The target is a CENP-V/GFA domain-containing protein: MTRKLTCHCGAIELKVELSDGLNTARRCDCSYCRRRGAIMASVPLGGLTIVKGADHIALYTWGTGVAKHYFCPTCGIYTHHQRRSNPNEYGVNVGALEGVNPSKLGEIPWSDGVNHESDQPNP

The starting antibody Fv, with VH and VL each numbered sequentially: VH: QVQLQQSDAELVKPGASVKISCKASGYTFTNYMMHWVKQKPEQGLEWIGYIEVGKGTTKYNEKFKGKATLTADKSSSTAYMQLNSLTSEDSAVYFCKMNVLDYWGQGTTLTVSS VL: DIVMTQSQKFMSTSLGNRVSVTCKASQNVQGAVAWFQQKPGQSPKTLIYSASSRDSGVPDRFTGSGSGTDFTLTINNVQSEDLAEYFCQQDLTGTATFGGGTKLEIK

The predicted pose of the binder on its target:
């Protein structure tokens, strides 16, 4: 089943199919991700469609430029990313999923993004 | 254009196995999940499971663990569902389905009869 | 398992009327509900996803509402082509379950 994901202002809307529902929900403590603070869930590459705002959505990259971070430039809401460590999937911001309250998800595991091999210059 | 073409109807005996195919075209097969759904008259729809074609990862409804095995052949863009140890309760129409593109196969009717 | 219950197996109405198909989840599924239409002899078709979002090409006379455990598909201005069976589905954690279906008849 597909899910609706929106930024706060409504300028960006995605249609996503989660790989294993919210069972893939995780947090990352890498430099960028700890500042965003988003809970992310996995989506196959073909499981994400930008329904609204494809010409508006912003991209941020840093370091090697391999990781891609997408957000609404109007309201600042993080929508999805594609990481070097798993380039064959997207992560989507669970807090932006329609009908999902992150406070009701219980304990969400951390994934180590500080010293992850794929985020190092010499993999 | 996206198409999901399923194999022809099957008539099989109890205790046998069957392998239903779903040939995909019009999109990048390895980028999507393929779901399977069972429909019995008067009992509605049951989700069997999915295969994430690119990774080979599967998830099954607990009711179908041991009954169904989901596979895919990337070179032929074909998903498969094998059903084992058939009984009359397995007589149904079986669909393959893509969720995000909302395409359904035409259905494959399985009749298990002694 | 999360059980989805559609208490009405059959509903009858007249052209132009409003009908509501209900679906109740055995536990909180938040907004992770879809609605499907299946016409006789055809494969099902998605109408609504995320409880209230219409899929592409679905007429605006179809609306979905609800969250948590209680969900409703409303068909306004019923047309002859709306003669079908309607199913709800939840997929909160990736293990999908369907309601038993509601057959809509037009007098």
């Amino acid at each position: 089943m597909t899910r609706k994901l929106t930024c706060h202002c409504g300028a960006i809307e995605l249609k996503v199919e989660l790989s294993d529902g919210l069972n893939t929900a995780r947090r990352c403590d890498c430099s960028y991700c700890r500042r965003r603070g988003a809970i992310m869930a996995s989506v196959p590459l073909g499981g994400l469609t930008i329904v609204k705002g494809a010409d508006h959505i912003a991209l941020y990259t840093w370091g090697t430029g391999v990781a891609k971070h997408y957000f609404c430039p109007t309201c600042g809401i993080y929508t999805h990313h594609q990481r070097r460590s798993n380039p064959n999937e997207y992560g989507v911001n669970v807090g932006a999923l329609e009908g999902v309250n992150p406070s009701k998800l219980g304990e969400i595991p951390w994934s180590d993004g500080v010293n992850h091999e794929s985020d190092q210059p010499n993999p | 254009q996206v198409q999901l073409q399923q194999s022809d109807a099957e008539l099989v005996k109890p205790g046998a196995s069957v392998k239903i195919s779903c040939k995909a075209s019009g999109y990048t097969f390895t980028n999507y999940m393929m779901h399977w759904v069972k429909q019995k008259p008067e009992q509605g729809l049951e989700w069997i499971g999915y295969i994430e074609v690119g990774k080979g990862t599967t998830k099954y409804n607990e009711k179908f663990k041991g009954k169904a095995t989901l596979t895919a052949d990337k070179s032929s863009s074909t998903a498969y569902m094998q059903l084992n140890s058939l009984t009359s309760e397995d007589s149904a129409v079986y669909f393959c389905k893509m969720n995000v593109l909302d395409y359904w196969g035409q259905g494959t009717t399985l009749t298990v009869s002694s | 398992d999360i059980v989805m219950t559609q208490s009405q197996k059959f509903m009858s109405t007249s052209l132009g009327n409003r009908v509501s198909v209900t679906c109740k989840a055995s536990q909180n599924v938040q907004g992770a509900v879809a609605w499907f239409q299946q016409k006789p002899g055809q494969s099902p078709k998605t109408l609504i996803y995320s409880a209230s979002s219409r899929d592409s090409g679905v007429p605006d006379r179809f609306t979905g509402s609800g969250s948590g455990t209680d969900f409703t598909l409303t068909i306004n201005n019923v047309q002859s082509e709306d003669l079908a069976e309607y199913f709800c589905q939840q997929d909160l954690t990736g293990t999908a379950t369907f309601g038993g279906g509601t057959k809509l008849e037009i007098k």

Every structure and binding outcome here is computed, with nothing measured at the bench.

The first mutant pairs VH N31Q with VL S50K, and the model suggests that they leave affinity far lower than before. In the starting design, VH Asn31 in CDR-H1 makes a backbone-to-backbone hydrogen bond with target Gly46, while VL Ser50 in CDR-L2 bonds to the backbone of target Lys4. The mutant cannot be placed reliably on the target, so there are no new contacts to explain the loss. The starting design remains the running best.

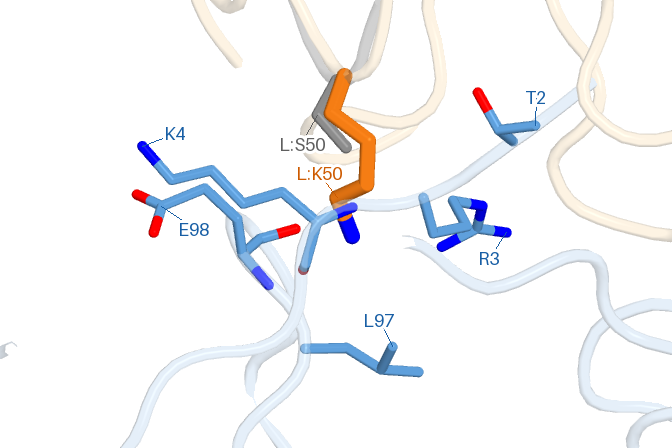
VL S50K laid onto the earlier pose near target Arg3, Lys4 and Glu98, with the old side chain gray, the new one orange and target residues blue. Dashes in these pictures mark polar contacts in a single prediction; the description keeps to bonds found in a majority of the models.

As a variant of the running best, VH M33F is predicted to be a much weaker binder. VH Met33 in CDR-H1 nestles against target Glu17, Ser19 and Pro44, and with phenylalanine no convincing complex forms. A rigid ring may fit poorly where a flexible chain can bend into place.

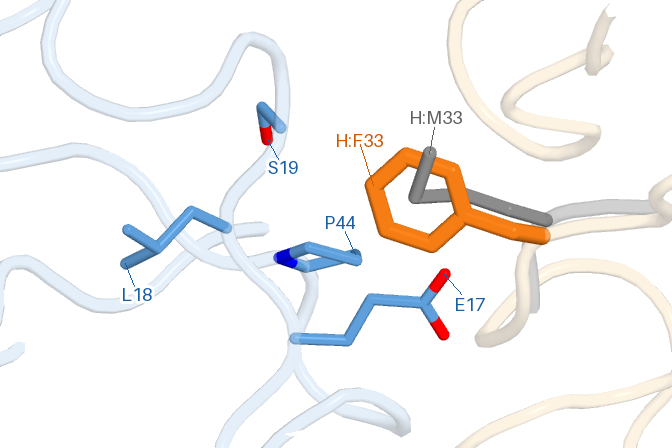
VH M33F beside target Glu17, Leu18, Ser19 and Pro44.

As a result of VH Y32D and VL S50D, computed affinity decreases sharply. The pair replaces a CDR-H1 ring resting on target Gly46 and the serine that bonds to target Lys4, leaving the binding mode uncertain. Carboxylates are costly to pull out of water, which could count against either mutation.

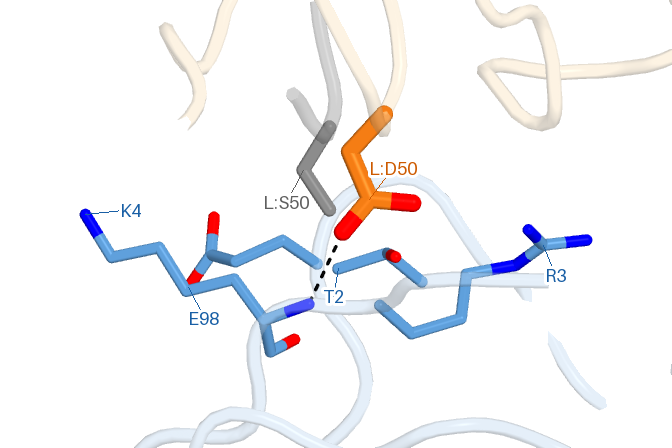
VL S50D beside target Thr2, Arg3, Lys4 and Glu98.

Next comes VH E52Q, and the predicted verdict is roughly neutral. VH Glu52 in CDR-H2 lies against target Pro44, whereas glutamine hydrogen-bonds to target Glu89. Trading one contact for the other seems to come out even, so the glutamate stays.

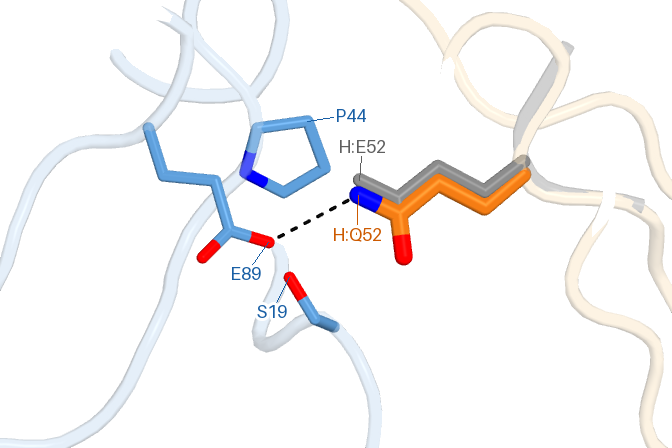
VH E52Q among target Ser19, Pro44 and Glu89.

The binder is then altered by VL D91E, and its modelled grip tightens. Both acids at this CDR-L3 position touch target Met1 and bond to its backbone, though glutamate gives up a backbone hydrogen bond to target Arg3. Meanwhile, VL Gln30 picks up contacts with target Arg3, Leu22 and Lys104, so the longer side chain may help by letting the neighboring loop settle differently. This mutant becomes the running best.

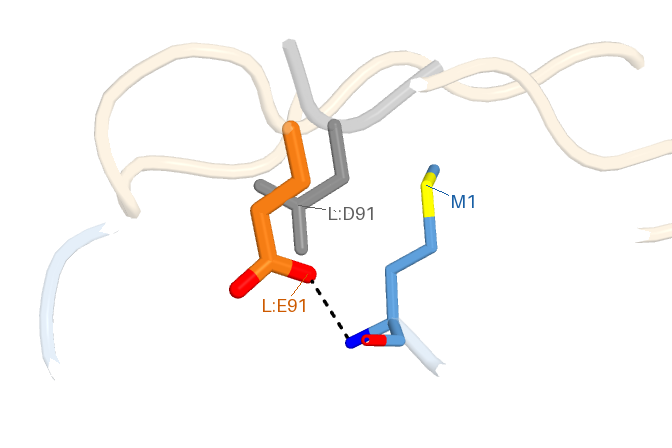
VL D91E next to target Met1.

The model suggests that VH N99F with VL A32E leaves affinity far lower than before. In the running best, VH Asn99 in CDR-H3 meets target Glu17 and makes a backbone hydrogen bond to target Thr2, while VL Ala32 in CDR-L1 touches target Arg3. Both replacements are larger, so crowding is plausible, but there is no trustworthy structure to check.

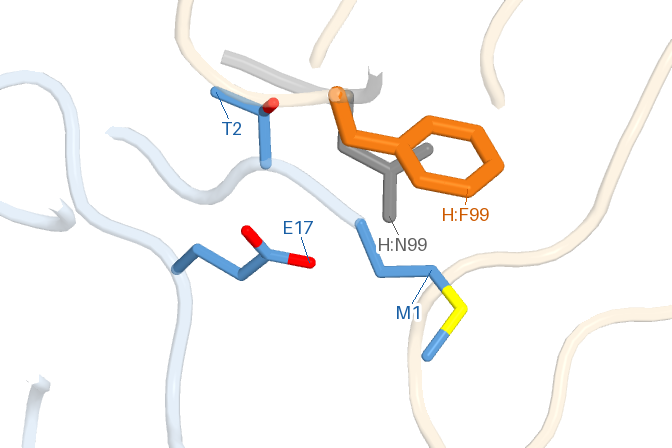
VH N99F beside target Met1, Thr2 and Glu17.

Carrying VH Y32R and VH K59L, the next mutant is expected to be a much weaker binder. VH Tyr32 only grazes target Gly46 at this stage, while VH Lys59 in CDR-H2 forms a salt bridge with target Asp20. Leucine cannot keep that bridge, but with two mutations and no settled pose, the cause stays open.

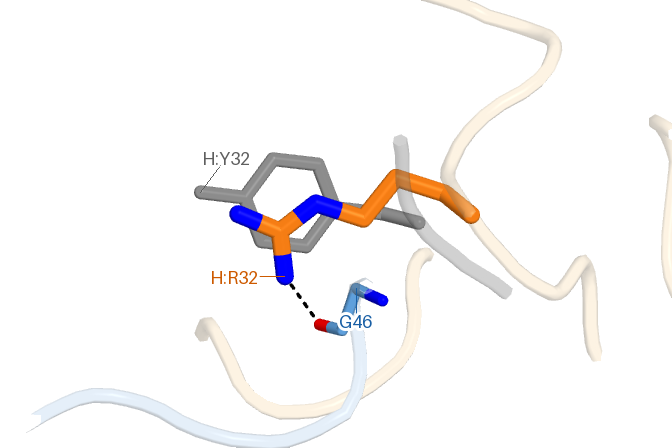
VH Y32R next to target Gly46.

With VH N31D and VH V100H, predicted affinity increases. VH Val100 in CDR-H3 touches only target Glu17. Histidine spreads across target Lys15, Val16, Glu17, Gly47 and Leu48, adding a hydrogen bond to Thr49 and a backbone one to Lys15. Its flat, polar ring seems well suited to a patch offering both packing and bonding partners.

Where VH Asn31 just brushes target Gly46, aspartate restores the backbone bond and leans on target Leu45. Either mutation could drive the gain, which comes even as VL Gln30 loses several contacts. Both join VL D91E in the running best.

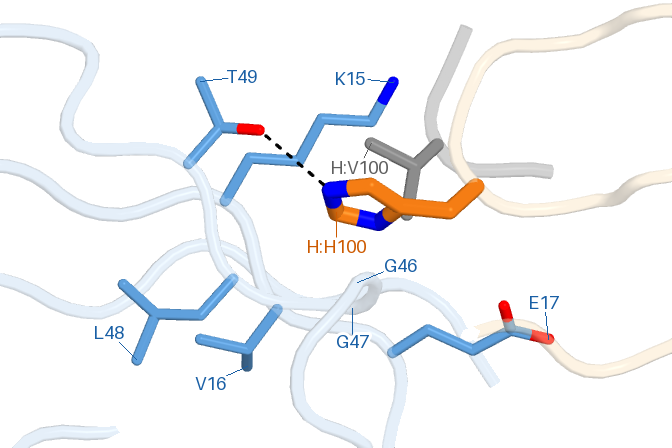
VH V100H among target Lys15, Val16, Glu17, Gly47, Leu48 and Thr49.

For VH M33S, the computed verdict is a heavy loss. Serine is probably too short to replace methionine's packing against target Glu17, Ser19 and Pro44, and no dependable pose emerges. Since phenylalanine also fares badly, the site appears to need both reach and flexibility.

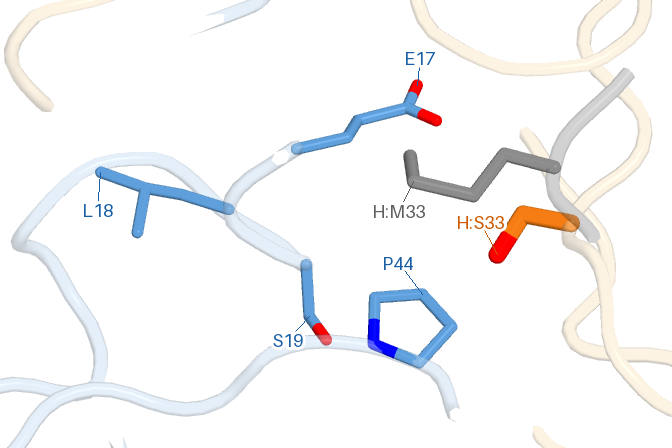
VH M33S beside target Glu17, Leu18, Ser19 and Pro44.

Altering the binder by VL G31T and VL S50P greatly loosens its predicted grip. VL Gly31 in CDR-L1 has no consistent partner, while threonine bonds to the backbone of target Gly99. Proline rests against target Glu98 and Gly99 but cannot donate serine's hydrogen bond to target Lys4. The binder shifts, and VH Met33 and VH Glu52 lose contacts with target Ser19. The new interactions may come at the expense of a better overall fit.

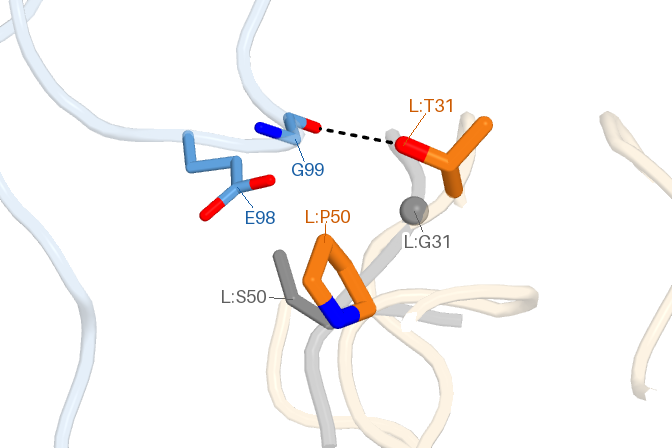
VL S50P and VL G31T near target Glu98 and Gly99, with the old binder laid onto the new pose.

The model suggests that combining VH M33S with VL S50E leaves affinity far lower. The methionine's packing and the serine's bond to target Lys4 are both at stake, and the complex is too uncertain to read. Because VH M33S is already damaging alone, this says little about the glutamate.

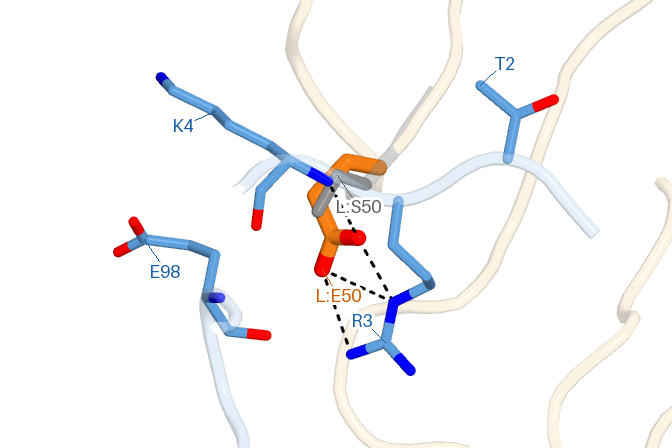
VL S50E beside target Thr2, Arg3, Lys4 and Glu98.

As a variant of the running best, VL D55K is a much weaker binder in the model. VL Asp55 in CDR-L2 forms a salt bridge with target Lys15, whereas lysine finds no lasting contact. Other contacts rearrange too, but the simplest reading is that an attractive charge pair has become a repulsive one.

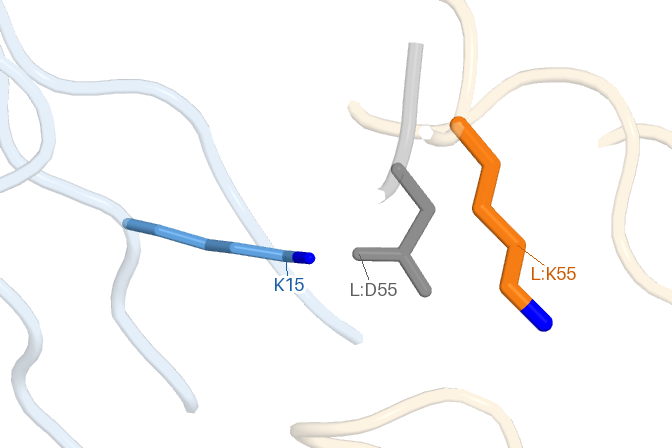
VL D55K and target Lys15.

As a result of VH Y50L and VH H100Y, predicted affinity falls steeply. VH Tyr50 in CDR-H2 hydrogen-bonds to the backbone of target Ser19, which leucine hardly reaches. VH Tyr100 covers the same patch as histidine and still bonds to target Thr49. That makes the lost CDR-H2 bond the more obvious suspect, although contacts also change elsewhere and neither mutation is tested alone.

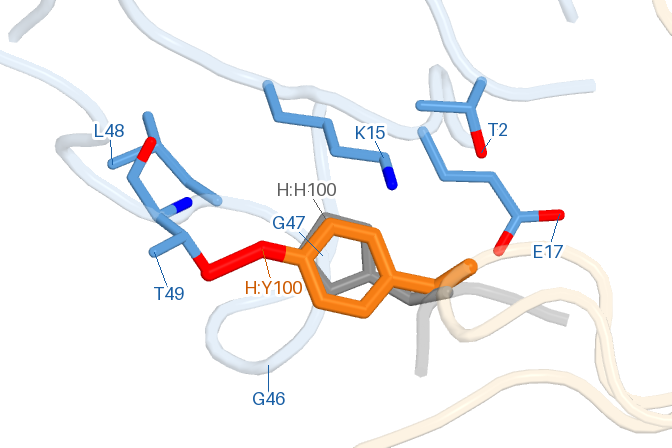
VH H100Y among target Lys15, Glu17, Gly47, Leu48 and Thr49.

VH E52R follows, and the predicted verdict is a large loss. In the running best, VH Glu52 hydrogen-bonds to target Ser19 and sits against target Pro44. Arginine trades these for packing against target Ser19 and a salt bridge with target Glu89, so the contacts alone do not explain the drop. Since glutamine is tolerated in the starting design, added bulk or positive charge seems a likelier problem than the missing acid.

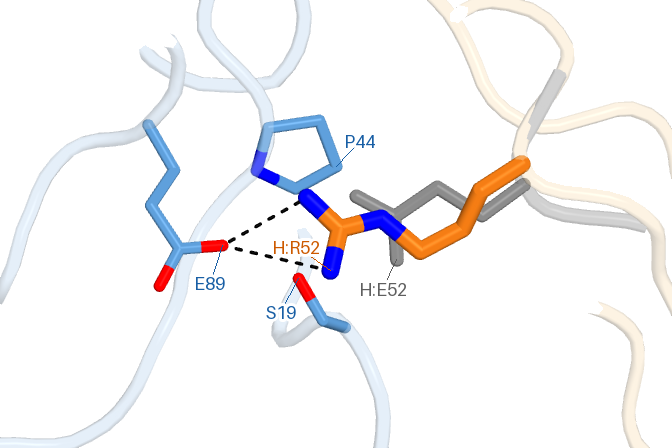
VH E52R among target Ser19, Pro44 and Glu89.

The binder is altered by VL S50Q and VL E91D, and its computed grip tightens. Glutamine keeps serine's bond to the backbone of target Lys4, adds one to the backbone of target Glu98, and lies against target Arg3 and Glu98. A long, neutral amide seems able to span both stretches of chain.

VL position 91 returns to aspartate, exchanging its contacts with target Met1 for a backbone bond to target Arg3. The earlier preference for glutamate there hints that VL S50Q supplies the gain, but no mutant isolates it. Both mutations are kept.

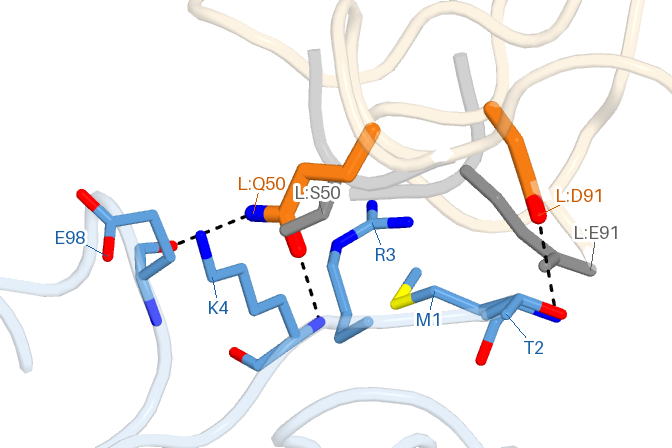
VL S50Q and VL E91D near target Met1, Arg3, Lys4 and Glu98.

This is the best design overall, and it is predicted to bind far better than the start, with a confidently modelled interface. Its net mutations are VH N31D, VH V100H and VL S50Q: VH: QVQLQQSDAELVKPGASVKISCKASGYTFTDYMMHWVKQKPEQGLEWIGYIEVGKGTTKYNEKFKGKATLTADKSSSTAYMQLNSLTSEDSAVYFCKMNHLDYWGQGTTLTVSS VL: DIVMTQSQKFMSTSLGNRVSVTCKASQNVQGAVAWFQQKPGQSPKTLIYQASSRDSGVPDRFTGSGSGTDFTLTINNVQSEDLAEYFCQQDLTGTATFGGGTKLEIK

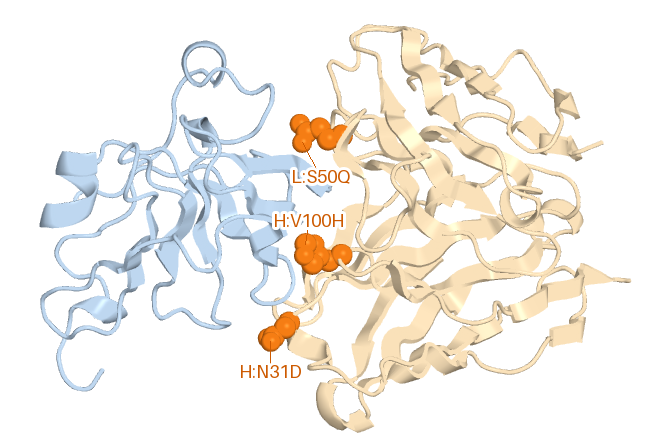
The final complex, with the target pale blue, the binder pale orange and side chains that differ from the start as orange spheres.

Against this target, the predictions favor a binder that surrounds target Glu17 and hydrogen-bonds to exposed backbone. On VH, that means flexible Met33 against target Glu17, Ser19 and Pro44, polar His35 and Asn99 bonding to target Glu17, and Tyr50 reaching the backbone of target Ser19. The favored design also has a polar ring, VH His100, reaching target Thr49, along with VH Asp31 by target Leu45 and Gly46, and neutral VL Gln50 bridging target Lys4 and Glu98. Each of these three arrives in a paired change, so its own share is uncertain.

The predictions also favor matched charges, most clearly VL Asp55 with target Lys15, while VH Lys55 and VH Lys59 pair with target Glu89 and Asp20. Either acid can serve at VL position 91. The clearest things to avoid are a bulky ring or a short polar side chain at VH position 33, arginine at VH position 52, and a charge reversal at VL position 55. Charged residues and proline at VL position 50 deserve caution too, though they are only tested alongside other mutations.